The starting design was a helical minibinder of 78 residues, set against a DNA-binding protein from Campylobacterota (possibly a single domain of it). All structures and outcomes here came from computation, and none was measured in an experiment.

Target sequence: MENAKPINPKKEKDATRLTTSKLAAQLEMKTNELNKKLVLLGYLEKKNKNFYLTQEGKKAGGTTKSTGTRAYVLWDASMLEKLKEPMA

Starting binder: SVEMMIRRTSKNILEEIWRQPEYDPEKIARRIVRENKRLARRAGMSDNKFIEIVADVAMDYDDGEAIAKLERFMRKLL

Modelled complex:
């Protein structure tokens, strides 16, 4: 038994991964504004008040996580550069 | 209504604290409970209903990880 922290196959070499709210903060947007943009881009799908990752979102760098009772998405930090581009 | 007042107060606190670099769900929970607990209880609102209202507002500002923490801290304070 080597250390207290197991070798986690989902481990975070991606210490630069960000929740949607952290992405929004860095883009100087509200989280709900970013969620809407992610839906328009096809990366999220809104059902009721919840947002779910699409296949395109997974390809773009999103991963679904859970706290046991609530789901959320972690995004590769490279999403910042994609999301800073104007939609025009 | 009392529900709408709690929603407005919670929204204001979230918008204020969300801009701070040291944002955390415990600080939000302490502020929201301190400012709204008396009002909620005078209106006969259950603690679970109060938490539900706050979490619903918070969904516009945070993701599920932060909301779960917020709910947990509110339960500890109530």
């Amino acid at each position: 038994m080597e250390n207290a922290k197991p070798i986690n196959p989902k481990k975070e070499k991606d210490a630069t991964r960000l929740t949607t709210s952290k992405l929004a903060a860095q883009l100087e947007m509200k989280t709900n504004e970013l969620n809407k943009k992610l839906v328009l881009l096809g990366y999220l799908e809104k059902k009721n008040k919840n947002f779910y990752l699409t296949q395109e979102g997974k390809k773009a760098g999103g991963t679904t996580k859970s706290t046991g009772t609530r789901a959320y998405v972690l995004w590769d930090a490279s999403m910042l550069e994609k999301l800073k581009e104007p939609m025009a | 209504s009392v529900e709408m007042m709690i929603r407005r107060t919670s929204k204001n606190i979230l918008e204020e604290i969300w801009r701070q670099p040291e944002y955390d769900p415990e600080k939000i929970a302490r502020r929201i409970v301190r400012e709204n607990k008396r009002l909620a209880r005078r209106a006969g609102m259950s603690d679970n209903k109060f938490i539900e209202i706050v979490a619903d507002v918070a969904m516009d500002y945070d993701d599920g990880e932060a909301i779960a923490k917020l709910e947990r801290f509110m339960r500890k304070l109530l």

On binder helix 1, E15 formed a salt bridge with target K30, and W18 lay against target A25, M29 and K30. On helix 3, D56 paired with target K49 and M59 leaned on the same lysine, while the backbones of D60 and Y61 hydrogen-bonded to target N32 and T31, respectively. In the next loop, D62 hydrogen-bonded to target S21, and D63 to target T19 and S21. On helix 4, E65, I67 and A68 covered target T67, R70 and Y72, and E71 paired with that arginine. Each mutant was made from the best design so far, called the parent, and judged against it.

Following W to H at position 18, Y to W at position 61 and D to E at position 63, the binder was predicted to bind about as strongly as before, so the parent stayed. H18 gave up the tryptophan's packing and only grazed target T31. W61 traded its backbone hydrogen bond for contact with target K30, and E63 still bonded to target T19 and S21. Gains and losses may have cancelled.

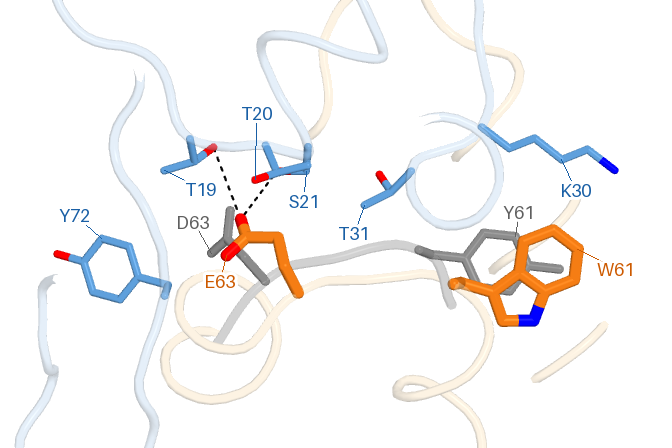
D to E at position 63 and Y to W at position 61, with old side chains gray, new ones orange, and target T19, S21, K30 and T31 among the residues in blue. Dashes in these pictures mark polar contacts in a single prediction; a bond that most other predictions lack is treated as absent in the text.

The prediction for D to F at position 60 with E to K at position 71 was unfavorable. D60 had shared a backbone hydrogen bond with target N32, and E71 had paired with target R70, but the mutant could not be placed reliably. A bulky ring at a polar spot or a lysine facing an arginine could each have hurt.

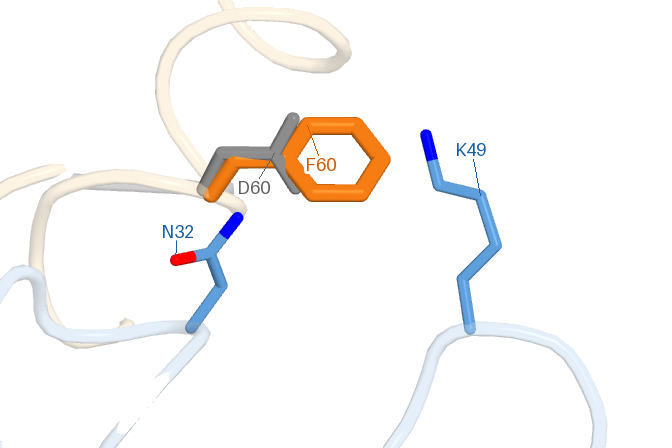
D to F at position 60, laid onto the parent's pose, with target N32 and K49.

The computed consequence of Q to N at position 20, D to E at position 60 and D to F at position 62 was stronger binding. Position 20 had no lasting target contact either way. E60 kept the backbone bond to target N32 and now packed against it too, while F62 lost the hydrogen bond to target S21 and only brushed S21 and T31. Binder Y61 gained contact with target K30 and binder D63 engaged target S21 more fully, though binder E65 left target T67. The loop may have seated better, but no single swap could be credited. All three were carried forward.

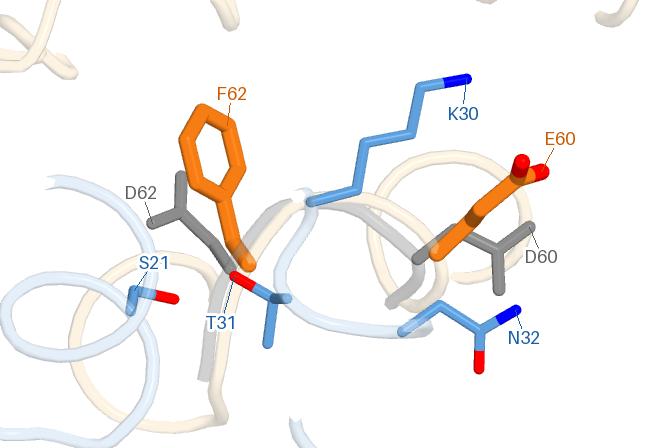
D to E at position 60 and D to F at position 62, with target S21, K30, T31 and N32.

The modelled effect of Y to A at position 61 was a large reduction in binding. The tyrosine had rested on target K30 while its backbone bonded to target T31, and with alanine no convincing pose emerged. Since alanine has the same backbone, the ring probably helped hold this end of helix 3 in place.

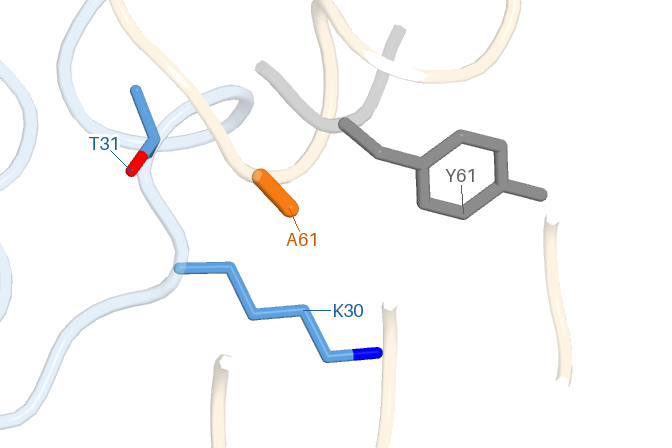
Y to A at position 61, with target K30 and T31.

After E to Y at position 60, the binder was expected to bind much more weakly. E60 had fitted against target N32, backbone bonded to backbone, whereas the mutant's placement was uncertain. An aromatic ring may have been too bulky for so close an approach.

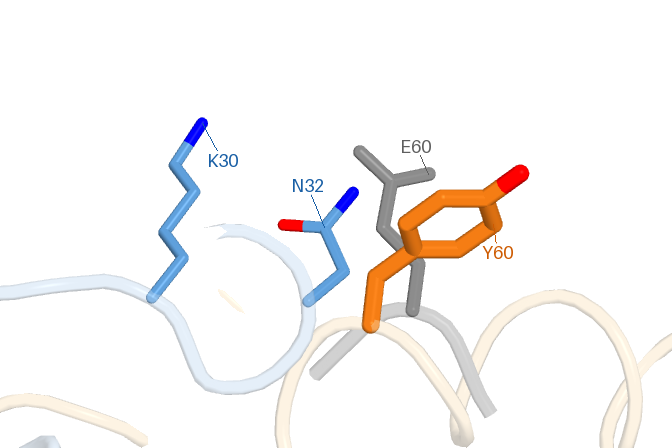
E to Y at position 60, with target K30 and N32.

For F to L at position 62, the predicted effect on binding was unfavorable. Both loop side chains only skimmed target S21 and T31, but with leucine the neighboring binder Y61 lost its packing against target K30. That suggested the phenylalanine worked indirectly, by supporting the local shape.

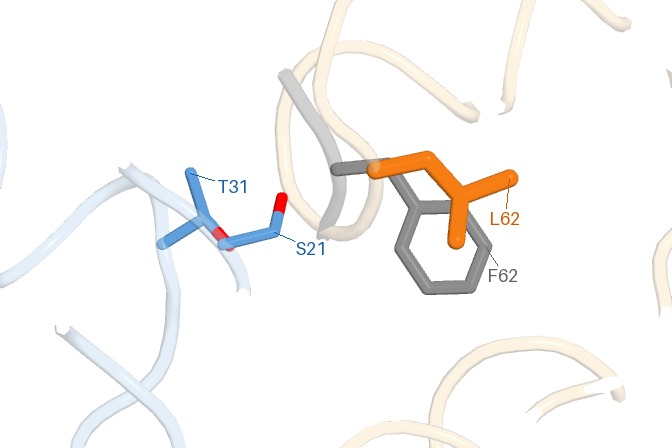
F to L at position 62, with target S21 and T31.

Swapping P to K at position 21 strengthened predicted binding, and this mutant became the parent. The loop proline had lightly touched target A25, and the lysine just reached target E28. Loose attraction between opposite charges or a freer backbone might have helped, though such faint contacts could not settle the reason.

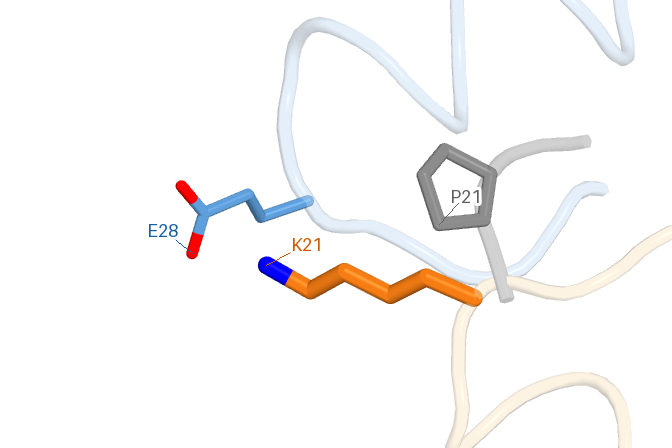
P to K at position 21, with the old binder laid onto the new pose and target E28 drawn.

Judged against that parent, E to S at position 60 greatly reduced computed binding. In this parent, E60 packed against target K30 and N32 and formed a salt bridge with K30. Serine made backbone bonds to target T31 and N32 and still touched N32, but lost K30. The backbone bonds apparently could not make up for the missing reach and charge.

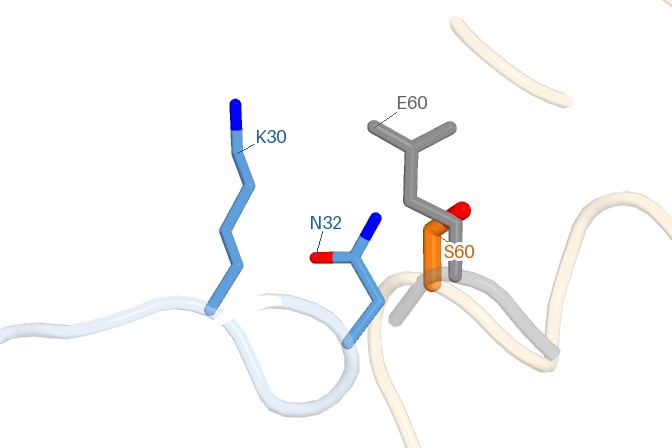
E to S at position 60, with target K30 and N32.

Following E to K at position 71 alone, the binder was predicted to hold the target far more weakly. The helix 4 glutamate had lain against target R70 in a salt bridge, and the mutant had no dependable pose. Turning an attraction into a repulsion was the likely cause.

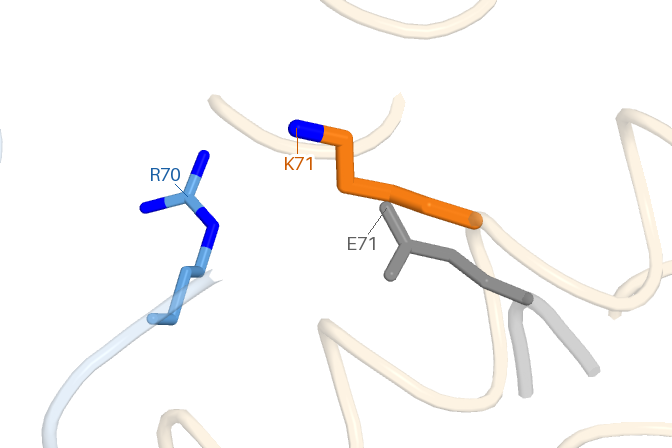
E to K at position 71, with target R70.

The prediction for D to S at position 56, M to Q at position 59 and F to L at position 62 was strongly unfavorable. Binder D56 and M59 had held target K49 by charge and by packing, and the mutant could not be positioned with confidence. Losing that grip plausibly mattered, but L62 had already hurt on its own, so the blame could not be divided.

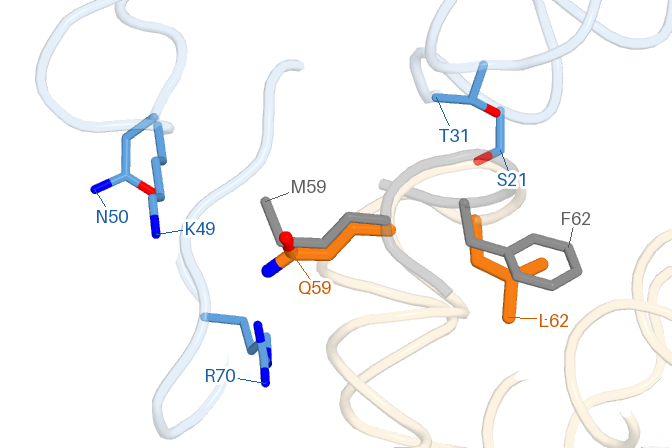
M to Q at position 59 and F to L at position 62, with target S21, T31, K49, N50 and R70.

The expected consequence of M to T at position 59 with E to Q at position 60 was weakened binding. The shorter T59 left target K49 and hardly met target T31 and N32, and binder D56 lost its salt bridge to K49. Q60 made backbone bonds to target T31 and N32 but, with glutamate's length and no charge, no longer engaged target K30. Binder D63 gained packing against target T19 and Y72, seemingly too little to offset the losses at both lysines.

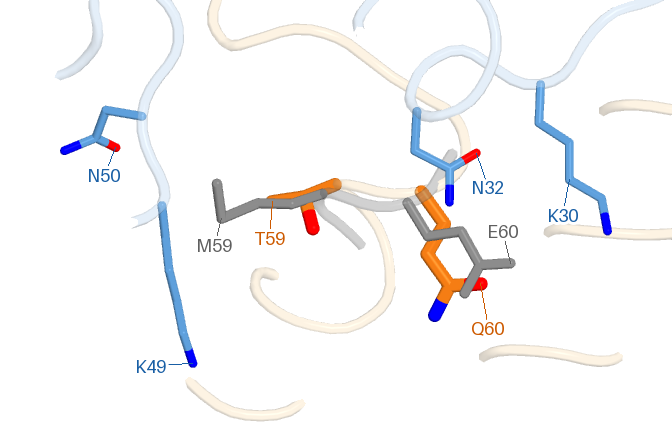
E to Q at position 60 and M to T at position 59, with target K30, N32, K49 and N50.

The effect of I to A at position 17 with Y to R at position 23 was a large improvement in predicted binding, and both swaps passed into the parent. Position 17, in helix 1, had no consistent target contact before or after. In the loop, R23 grazed target A25 where the tyrosine had made no stable contact, and binder D63 lost a hydrogen bond to target S21. These contacts did not explain the gain, which may have come from within the binder's own fold.

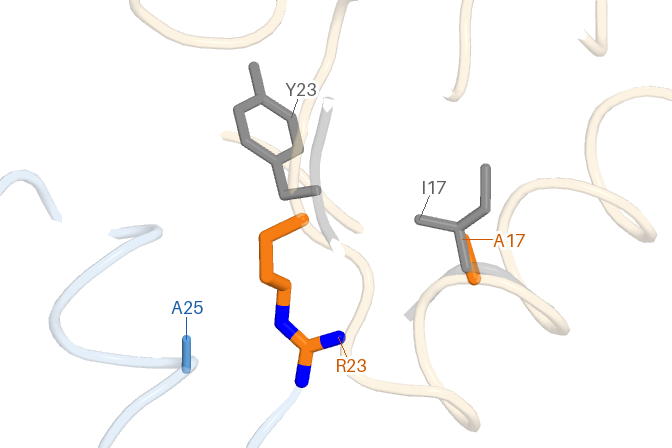
Y to R at position 23 and I to A at position 17, with target A25.

With D to E at position 63 and E to R at position 71, the binder was modelled as binding much more weakly. D63 had hydrogen-bonded to target T19 and the backbone of target T20 and S21, and E71 had paired with target R70. No trustworthy pose remained. Charge reversal at 71 was the stronger suspect, given the lysine result and the earlier tolerance of E63, although that tolerance came with a different parent and other swaps.

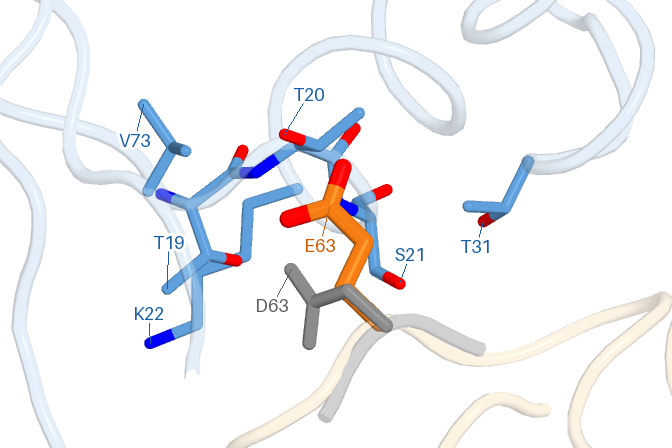
D to E at position 63, laid onto the parent's pose, with target T19, T20, S21 and nearby residues.

For W to Y at position 18, K to R at position 21 and E to Y at position 60, the computed effect was very unfavorable. W18 had covered target M29 and K30, K21 had brushed target E28, and E60 had engaged target K30, T31 and N32. The mutant found no clear seat. Y60 alone had been very damaging earlier, so this said little about the other two swaps.

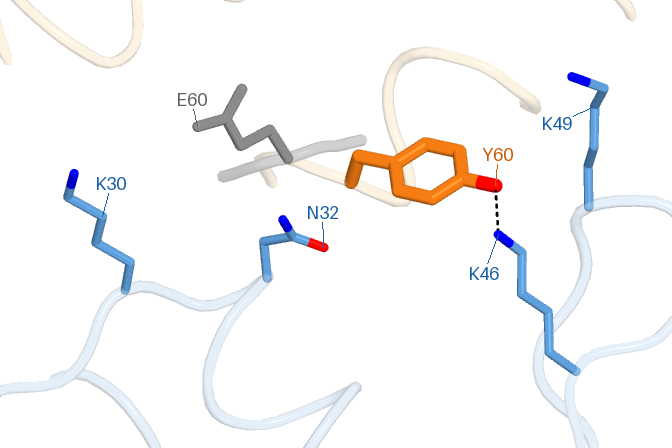
E to Y at position 60, with target K30, N32, K46 and K49.

Swapping E to L at position 15 and E to D at position 65 sharply weakened predicted binding. Leucine lost the salt bridge to target K30 and found no lasting contact in its place. The shorter D65 still reached target Y72 but no longer T19. Either loss could have mattered.

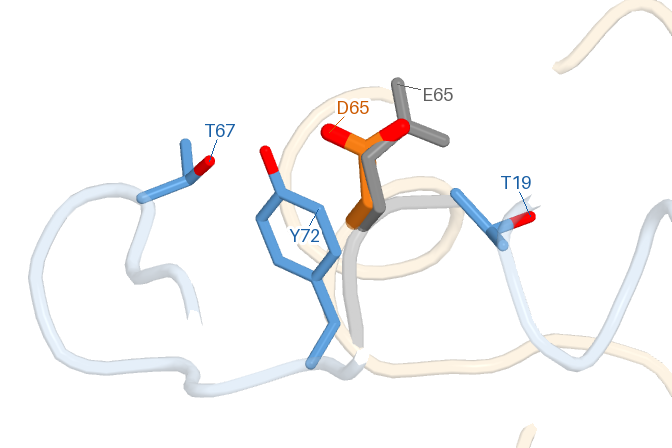
E to D at position 65, with target T19, T67 and Y72.

Against the parent, D to N at position 63 brought a large reduction in modelled binding. The aspartate had sat in a hydrogen-bond network with target T19, T20 and S21, and the asparagine mutant had no reliable placement. The two side chains are nearly the same size, which pointed to chemistry. Target T20 and S21 lie at the start of a helix, where exposed backbone NH groups generally favor a negatively charged acceptor over a neutral amide.

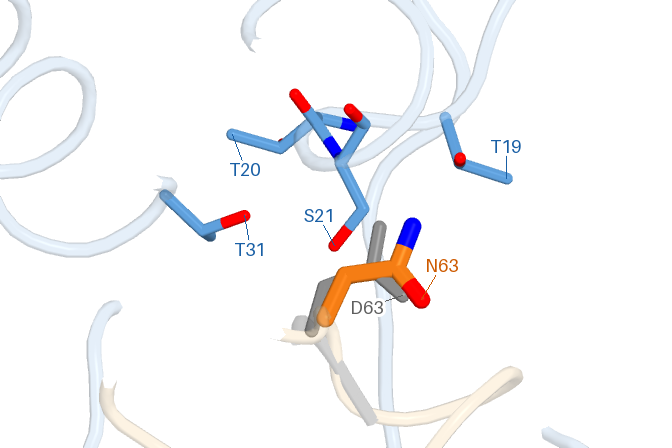
D to N at position 63, laid onto the parent's pose, with target T19, T20, S21 and T31.

The best design overall carried A17, N20, K21, R23, E60 and F62. It was predicted to bind far better than the start, with a confidently modelled interface.

Final binder: SVEMMIRRTSKNILEEAWRNKERDPEKIARRIVRENKRLARRAGMSDNKFIEIVADVAMEYFDGEAIAKLERFMRKLL

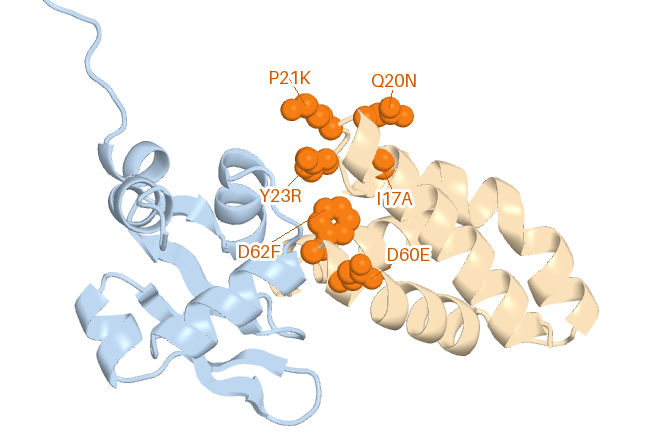
The whole final complex, with the target pale blue, the binder pale orange and the side chains that differ from the start as orange spheres.

The predictions favored acidic side chains facing this target's basic residues and the start of its helix. The clearest cases were binder E60 at target K30, with backbone bonds to T31 and N32, binder D63 at target T19 to S21, and binder E71 at target R70. They also favored a large ring at binder 61 against target K30, with phenylalanine over leucine beside it at 62. Binder E15 and W18 around target K30, D56 and M59 at target K49, and E65 at target T19 and Y72 looked worth keeping, though they were changed only in combinations. At the edge of the interface, binder K21 and the pair A17 and R23 were favored for less clear reasons. The changes to avoid were an aromatic or uncharged residue at 60, alanine at 61, a neutral amide at 63 and a positive charge at 71.